The target is ribonuclease P protein component from Pseudomonadota.

Target sequence: MKVSSLKGNAKFDSIFISNDYQIQAGPFKILLKKNRTNDLSLGLIIPKKKIALASNRNFVKRRVREIIRNEKFLGHDIIFLVKQKIKDFDKTKVKNHINNLKRKLESISNATQSNQ

Starting antibody Fv, with heavy (HC) and light (LC) chains each numbered sequentially: VH: EVQLQESGPSLVKPSQTLSLTCSVTGDSLSMDVWSWIRKFPGNKLEYMGYIFINGGSLYHPSLKSRISITRDTSKNQYYLQLNSVTTEDTATYYCASSNGEVWGAGTTVTVSS VL: DIVLTQSPATLSVTPGDSVSLSCRASQSITKYLHWYQQKSHESPRLLIKYISELASGIPSRFSGSGSGTDFTLSINSVETEDFGMYFCQQLEDLQLTFGGGTKLEIK

Modelled complex:
């Protein structure tokens, strides 16, 4: 299943202005908005100021792509962002936060399928 | 907790530039979309424009030729400049999050000679 | 631009009355329509999000409904603190717009 990159400043901004769901776990936040296609698109906001090492940023990107790779999210534009700086990057803590986001996403996907 | 506070002059002469500052605490400017809104005498609201996550702006078409919305992320402030004001620009000016959840207290600006 | 037309412009009522305020859009709105209250000398306050979702801390006497181009804010048993201005706002289009407002005033 394909996860496209969310493209265009206007699409990012529209999701921040109005969205269907917001979820948070630790320093991480996800915004979801229905689009008018059957595509699944992901935008990542992971600033160097929040996660300094590129290898750590890539670790987060990979894990986020894994949790949103789900047929239930087809037709959605998704933004993942790091809200808070992570000074002492601990892969176990980061994975736990991302797993918490996964559980919250699964709760949303059940609701969105019943509310077509 | 997110808080917004407008500051700037309460009186501006016609043809001058109105400049206002919005100070944001409790959130980073670069993590949301922030707007300027004004209320005219007669209780009409106008959405003037907003500043995007990336620092670009979108403006109401009627203001596009004379409005500028900018920011300084190091001060966590964003700004309104409105050029060539007339008495019709007399209003209460608000900064707000663009989703409408958080508003400043507002600042009343009178344009008068 | 999506134009929002609110009616009536002014509504005079006695506390305890139940009222409905109309917001009509020039184009269809899927769900991104909000309602605000603004009392004298205060900033606008978000009442209703996404047509019908009650904002945090808002009393249950407020409710929102509608679809397509026709939207309604209802107040069941108006209280004295409810008098003031009411605005709808659309967020369907990036050019965000407000309705013209309805003034709710004491008879």
């Amino acid at each position: 299943m394909k996860v496209s990159s969310l493209k265009g400043n206007a699409k990012f901004d529209s999701i921040f202005i109005s969205n269907d769901y917001q979820i948070q776990a630790g320093p991480f936040k996800i915004l979801l908005k229905k689009n008018r296609t059957n595509d699944l698109s992901l935008g990542l906001i992971i600033p160097k100021k929040k996660i300094a090492l590129a290898s750590n940023r890539n670790f987060v990107k990979r894990r986020v792509r894994e949790i949103i790779r789900n047929e239930k999210f087809l037709g959605h534009d998704i933004i993942f962002l790091v809200k808070q700086k992570i000074k002492d990057f601990d892969k176990t803590k980061v994975k736990n936060h991302i797993n918490n986001l996964k559980r919250k996403l699964e709760s949303i996907s059940n609701a969105t399928q019943s509310n077509q | 907790e997110v808080q917004l506070q407008e500051s700037g002059p309460s009186l501006v002469k016609p043809s001058q530039t109105l400049s206002l500052t919005c100070s944001v605490t409790g959130d980073s400017l670069s993590m949301d979309v922030w707007s300027w809104i004004r209320k005219f005498p007669g209780n009409k609201l106008e959405y003037m424009g907003y500043i995007f996550i990336n620092g670009g702006s979108l403006y109401h078409p009627s203001l596009k030729s004379r409005i500028s919305i900018t920011r300084d992320t190091s001060k966590n402030q964003y700004y309104l400049q409105l050029n060539s004001v007339t008495t019709e620009d007399t209003a209460t000016y608000y900064c707000a999050s663009s989703n409408g959840e958080v508003w400043g207290a507002g600042t009343t600006v009178t344009v008068s000679s | 631009d999506i134009v929002l037309t609110q009616s009536p412009a002014t509504l005079s009522v006695t506390p305890g009355d139940s009222v409905s305020l109309s917001c009509r859009a020039s184009q269809s709105i899927t769900k991104y329509l909000h309602w605000y209250q603004q009392k004298s000398h205060e900033s606008p306050r978000l009442l209703i999000k996404y047509i019908s979702e009650l904002a945090s801390g808002i009393p249950s006497r407020f409710s929102g409904s509608g679809s397509g181009t026709d939207f309604t804010l209802s107040i069941n048993s108006v209280e004295t603190e409810d008098f003031g201005m009411y605005f709808c706002q659309q967020l369907e289009d990036l050019q965000l717009t407000f309705g013209g407002g309805t003034k709710l005033e004491i008879k």

All structures, and whether each change helps or hurts binding, are computed predictions that no experiment has checked.

## Variant 1

Problem: The reference is the best design so far, initially the starting antibody. How does it respond to HC V33A, HC Y50L and LC Y50W?

Solution: The variant ranks lower and cannot be placed reliably. In the reference, HC V33 and HC Y50 cover I17 on a target helix, while LC Y50 hydrogen-bonds to the target's N19 backbone. Shrinking both HC side chains may uncover that hydrophobic patch, though the tryptophan could also contribute.

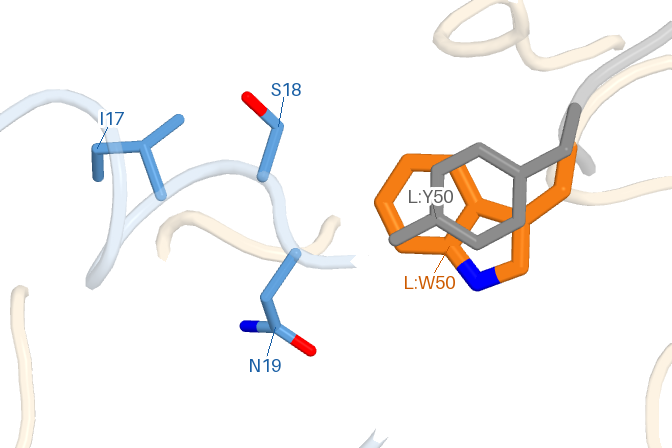
LC Y50W near target I17, S18 and N19, with the old side chain gray, the new one orange and the target blue. Here and below, any dashes link polar atoms that lie close in one sampled model; some don't hold up in repeat predictions, and the text doesn't count them.

## Variant 2

Problem: What follows from LC L91A and LC E92V in CDR-L3?

Solution: Predicted affinity falls sharply, and the binding mode becomes uncertain. LC L91 rests on target I17 and S18, and LC E92 forms a salt bridge with target R36. Alanine offers less hydrophobic surface and valine has no charge, so either loss could matter.

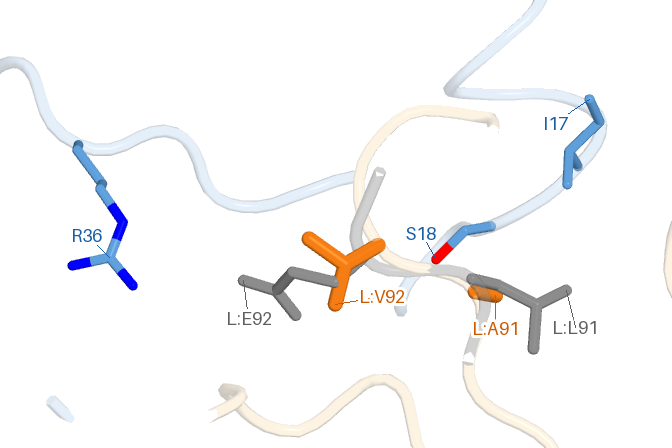
LC L91A and LC E92V near target I17, S18 and R36.

## Variant 3

Problem: How do LC K31L and LC Y32R fare in CDR-L1?

Solution: They underperform in silico, leaving no dependable model of the complex. Both original residues engage target D20, the lysine by a salt bridge and the tyrosine by a hydrogen bond. Leucine can make neither, and arginine may be repelled by nearby target K33.

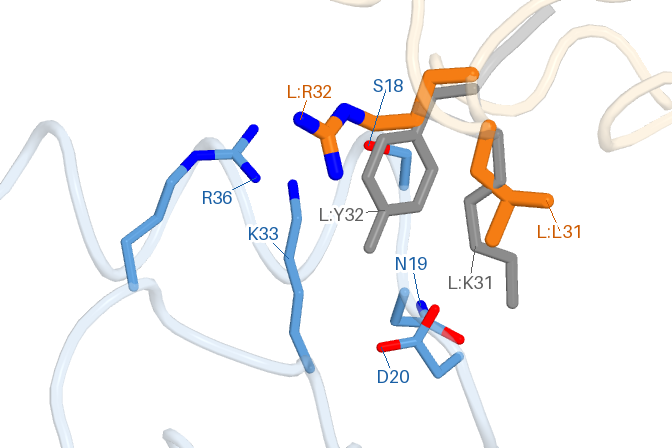
LC K31L and LC Y32R, overlaid on the reference pose, near target D20 and K33.

## Variant 4

Problem: What do HC I53L in CDR-H2 and LC Y50S in CDR-L2 do together?

Solution: The variant scores above the reference and replaces it. HC L53 keeps the contact with target F16 and adds F12, but the backbone hydrogen bond to target D13 disappears, as does HC N54's bond to target N9. LC S50 gives up the tyrosine's contacts with target S18 and N19. Leucine may fit the aromatic pair better, but with so much lost, the contacts do not fully explain the gain.

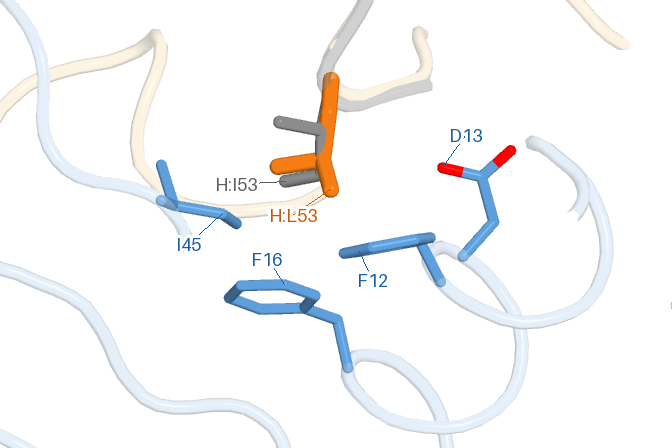
HC I53L near target F12, D13 and F16.

## Variant 5

Problem: Where do LC Y32L and LC L94D leave the design?

Solution: It ranks far lower, with no trustworthy placement. Leucine cannot reproduce LC Y32's hydrogen bond to target D20. LC L94 lies against target S14, and an aspartate there would bring negative charge toward the helix carrying target D13, which is plausibly unfavorable.

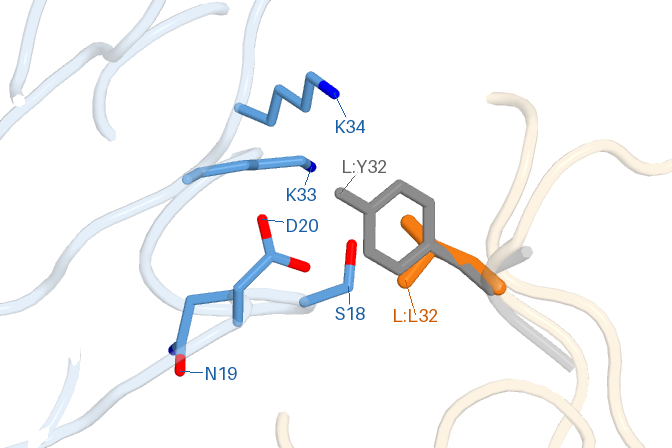
LC Y32L, overlaid on the reference pose, near target S18, D20 and K33.

## Variant 6

Problem: What happens when LC Y32R is paired with LC L96I in CDR-L3?

Solution: The pair is predicted to diminish binding greatly, and the new contacts are unresolved. Arginine again replaces a ring lying against target S18 and K33. Isoleucine branches closer to the backbone than leucine and may disturb the fit of LC 96 against target I17.

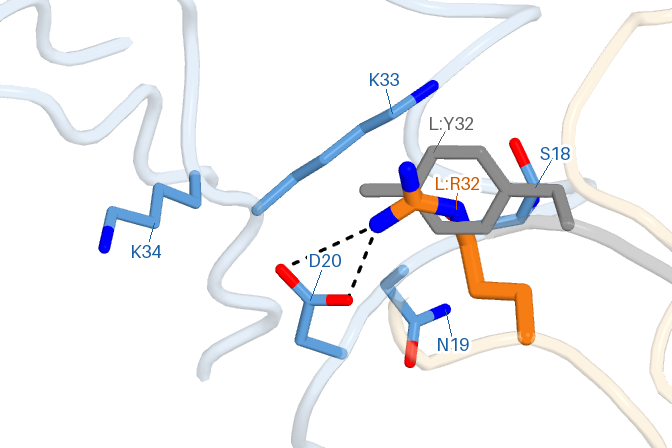
LC Y32R near target S18, D20 and K33.

## Variant 7

Problem: How does the combination of HC M31K, HC L53Y and LC Y32K compare?

Solution: It scores far below the reference and yields no reliable complex. HC M31, in CDR-H1, touches target I45, P47 and L81, while HC L53 meets target F12 and F16. Tyrosine may crowd the latter site, and both new lysines approach lysines on the target, so repulsion is possible.

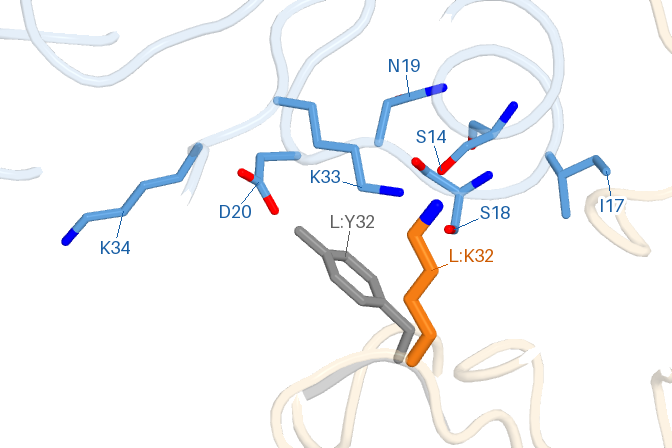
LC Y32K, overlaid on the reference pose, near target S18, D20 and K33.

## Variant 8

Problem: What is the effect of LC K31I with LC L91M?

Solution: Predicted affinity drops steeply, and the antibody's position is unclear. Isoleucine cannot keep LC K31's salt bridge to target D20. LC L91 touches target I17 and bonds through its backbone to target S18, an arrangement that the more flexible methionine may hold less well.

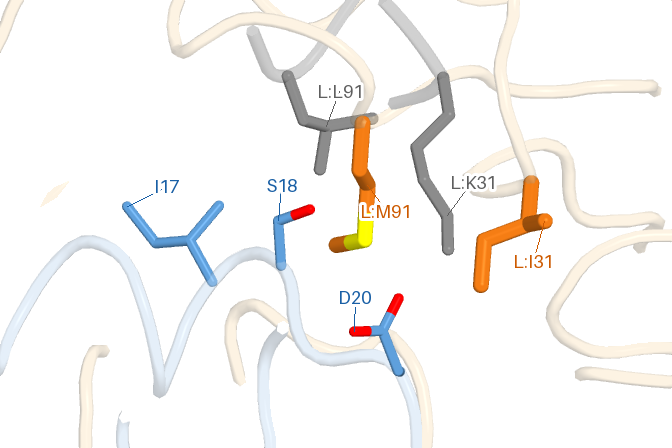
LC K31I and LC L91M near target I17, S18 and D20.

## Variant 9

Problem: How does the design respond to HC M31N and LC S50K?

Solution: It outperforms the reference in silico, so both mutations carry forward. HC N31 trades methionine's contacts with target I45 and P47 for hydrogen bonds to target K50 and the K83 backbone, while still touching L81. LC K50 reaches the backbone of target N19 and D20, where serine made no lasting contact. These bonds appear to outweigh the loss of HC D27's salt bridge to target K83 and HC L53's contact with target F12.

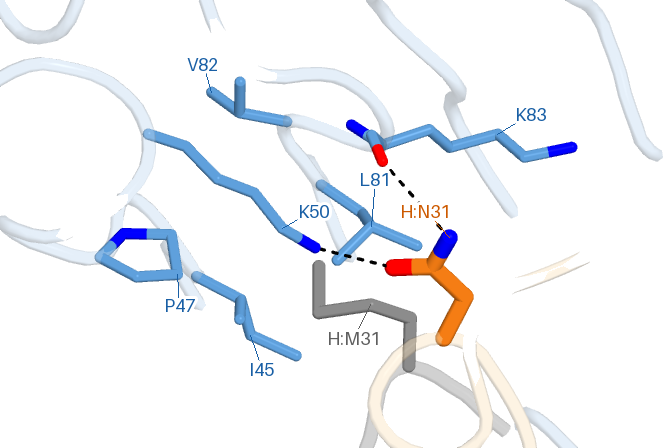
HC M31N near target K50, L81 and K83.

## Variant 10

Problem: What comes of LC T30N and LC L91T?

Solution: The variant ranks lower. Neither residue at LC 30 engages the target consistently. LC T91 still touches target I17, now joined by HC S98, but loses the backbone hydrogen bond to target S18. The smaller, more polar threonine is the likelier cause, although it is not tested alone.

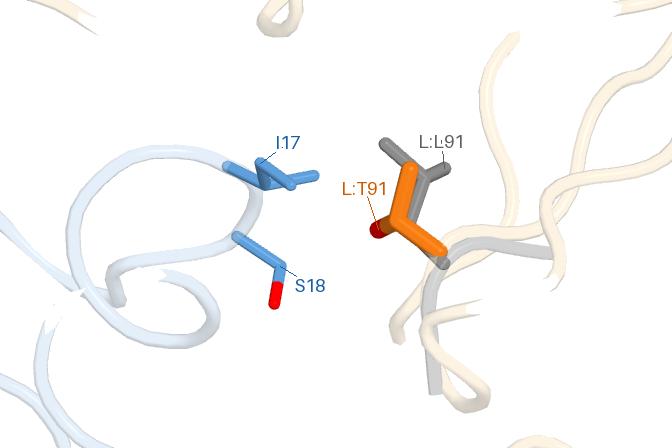
LC L91T near target I17 and S18.

## Variant 11

Problem: How do HC N31M, HC D32Y and HC N54H fare together?

Solution: Predicted affinity falls. Methionine keeps the contact with target L81 but loses asparagine's bonds to target K50 and K83. HC Y32 finds no stable partner, where aspartate grazed target F16. HC H54 gains a hydrogen bond to target D13, apparently too little to compensate. This supports a role for the polar side chain at HC 31.

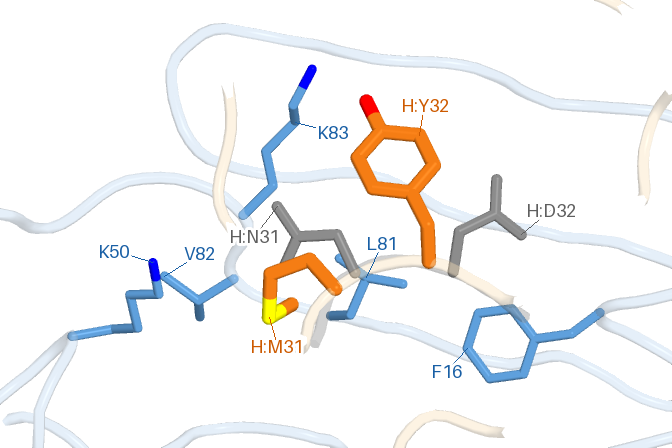
HC N31M and HC D32Y near target F16, K50, L81 and K83.

## Variant 12

Problem: What results from HC N31F, LC K31Y and LC L96I?

Solution: The variant underperforms badly in silico, and its pose is uncertain. Phenylalanine cannot supply HC N31's side-chain hydrogen bonding, tyrosine cannot form a salt bridge with target D20, and isoleucine changes the shape presented to target I17. Their shares cannot be separated.

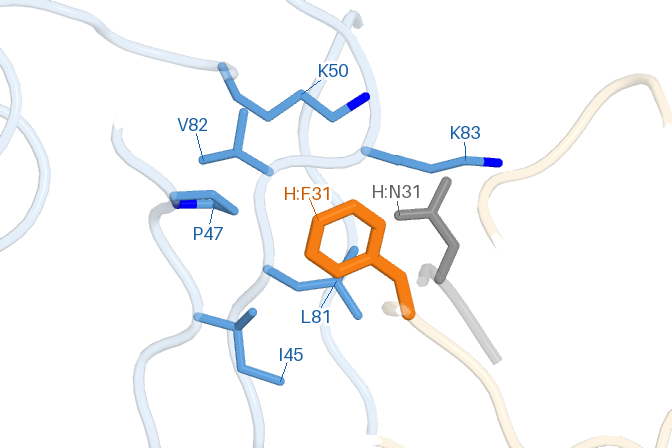
HC N31F near target K50, L81 and K83.

## Variant 13

Problem: What if LC K31Y is instead combined with HC E101S in CDR-H3?

Solution: The design scores well below the reference. LC Y31 gives up the salt bridge to target D20 and only brushes target K34, while LC K50 loses its bond to the target's N19 backbone. HC E101 had only marginal contact with target Q22, and serine has none that persists, so the LC mutation seems the likelier cause.

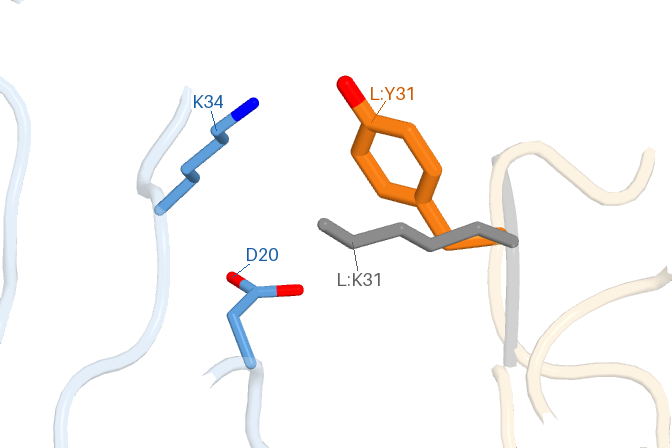
LC K31Y near target D20 and K34.

## Variant 14

Problem: How do HC Y50L, HC L53I and LC L96F compare with the reference?

Solution: They rank much lower and give no credible placement. HC Y50 and LC L96 both touch target I17, and HC L53 touches target F16. All the replacements are hydrophobic, which suggests that this patch demands the proper shape as well as nonpolar surface.

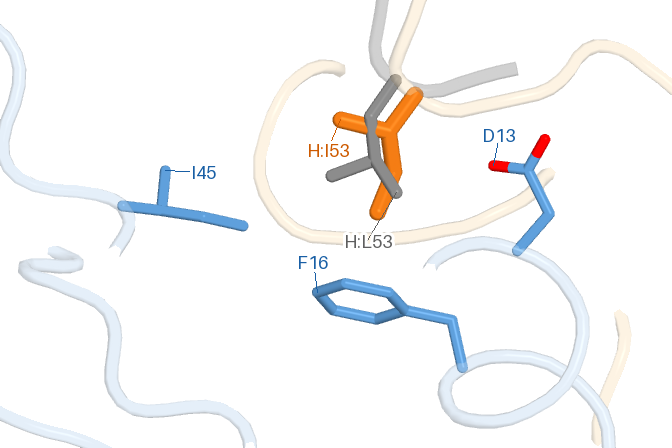
HC L53I near target D13, F16 and I45.

## Variant 15

Problem: What do HC N54D and LC T30N do?

Solution: They are predicted to diminish binding. HC 54 skims target N9 before and after, and LC N30 gains only a faint contact with target R36. The contacts do not explain the decline, though the new negative charge may be unwelcome near target D13.

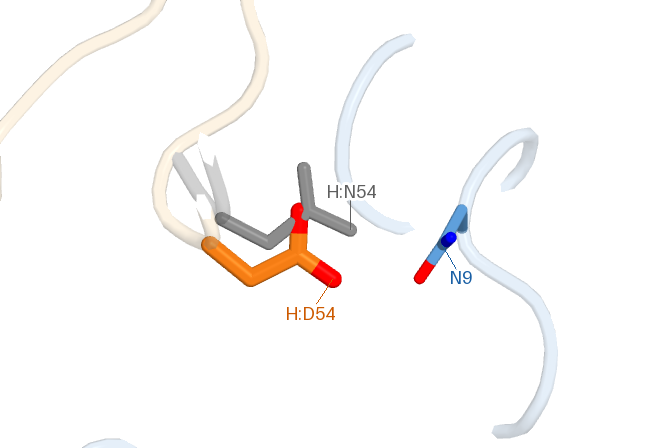
HC N54D near target N9.

## Variant 16

Problem: What is the outcome of HC F52R, HC L53R and LC Y32N?

Solution: The trio is predicted to boost binding and becomes the reference. HC R52 turns a simple contact with target D13 into a salt bridge and also touches target N9. HC R53 lies against target F16 and I45, presumably using its long hydrocarbon stem. HC Y50 and HC N54 gain hydrogen bonds to target D13 and N9, respectively.

LC N32 keeps only the contact with target S18, and LC 31, 32 and 50 all lose their bonds to target D20. The stronger network along the helix seems to repay that cost.

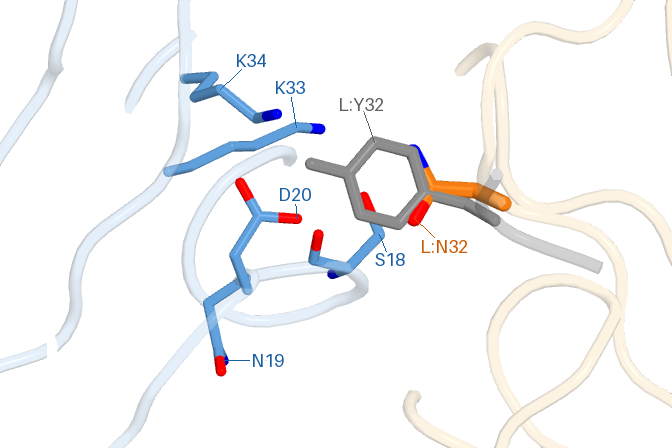
LC Y32N near target S18, N19, D20 and K33.

## Variant 17

Problem: What happens with the reversions HC R52F and LC N32Y, keeping HC R53?

Solution: Predicted affinity falls a long way. The three LC bonds to target D20 return, but HC 52's salt bridge and HC Y50's hydrogen bond to target D13 vanish. HC R53 alone therefore seems insufficient for the previous gain. The contacts point to HC R52, although a benefit from LC N32 cannot be excluded.

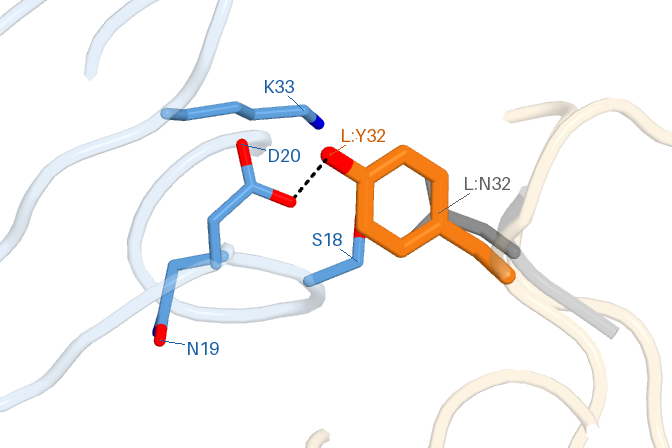
LC N32Y near target S18, N19, D20 and K33.

## The resulting design

Variant 16 is the best overall and ranks far higher than the start, with a confidently modelled interface. It carries HC M31N, HC F52R, HC I53R, LC Y32N and LC Y50K.

Final sequence: VH: EVQLQESGPSLVKPSQTLSLTCSVTGDSLSNDVWSWIRKFPGNKLEYMGYIRRNGGSLYHPSLKSRISITRDTSKNQYYLQLNSVTTEDTATYYCASSNGEVWGAGTTVTVSS VL: DIVLTQSPATLSVTPGDSVSLSCRASQSITKNLHWYQQKSHESPRLLIKKISELASGIPSRFSGSGSGTDFTLSINSVETEDFGMYFCQQLEDLQLTFGGGTKLEIK

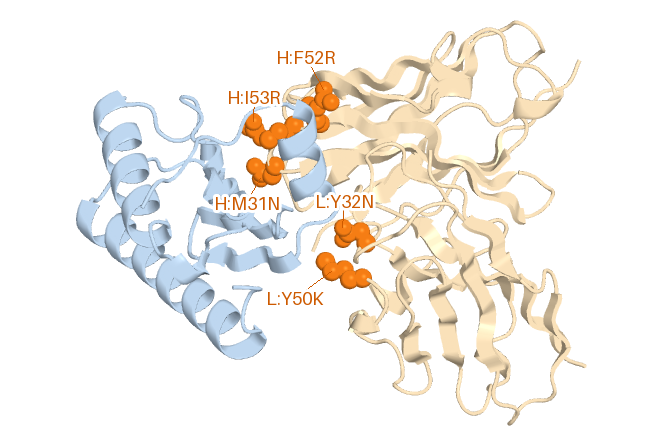
The final complex, with the target pale blue, the antibody pale orange and side chains that differ from the start as orange spheres.

## What the target wants

The predictions favor a binder centered on the target helix from N9 to I17. Target I17 suits a close hydrophobic cover from HC V33, HC Y50, LC L91 and LC L96, with LC L94 alongside and the long HC R53 against target F16. Target D13 suits a positive charge and a hydrogen-bond donor, supplied by HC R52 and HC Y50, while neutral HC N54 bonds to target N9.

Around the edges, the models favor polar partners: HC S30 and HC N31 for target K50, HC N31 also for the target's K83 backbone, LC K50 for the target's N19 backbone, and acidic LC E92 for target R36. Bonds to target D20 appear expendable when D13 is well engaged, and a small asparagine then serves at LC 32. Even so, every variant replacing LC K31 ranks lower.

The predictions disfavor reshaping the cover over target I17, adding acids at HC 54 or LC 94, placing arginine or lysine at LC 32, and using hydrophobic residues in place of HC N31. Every variant carries several mutations, so these preferences remain inferences about individual positions.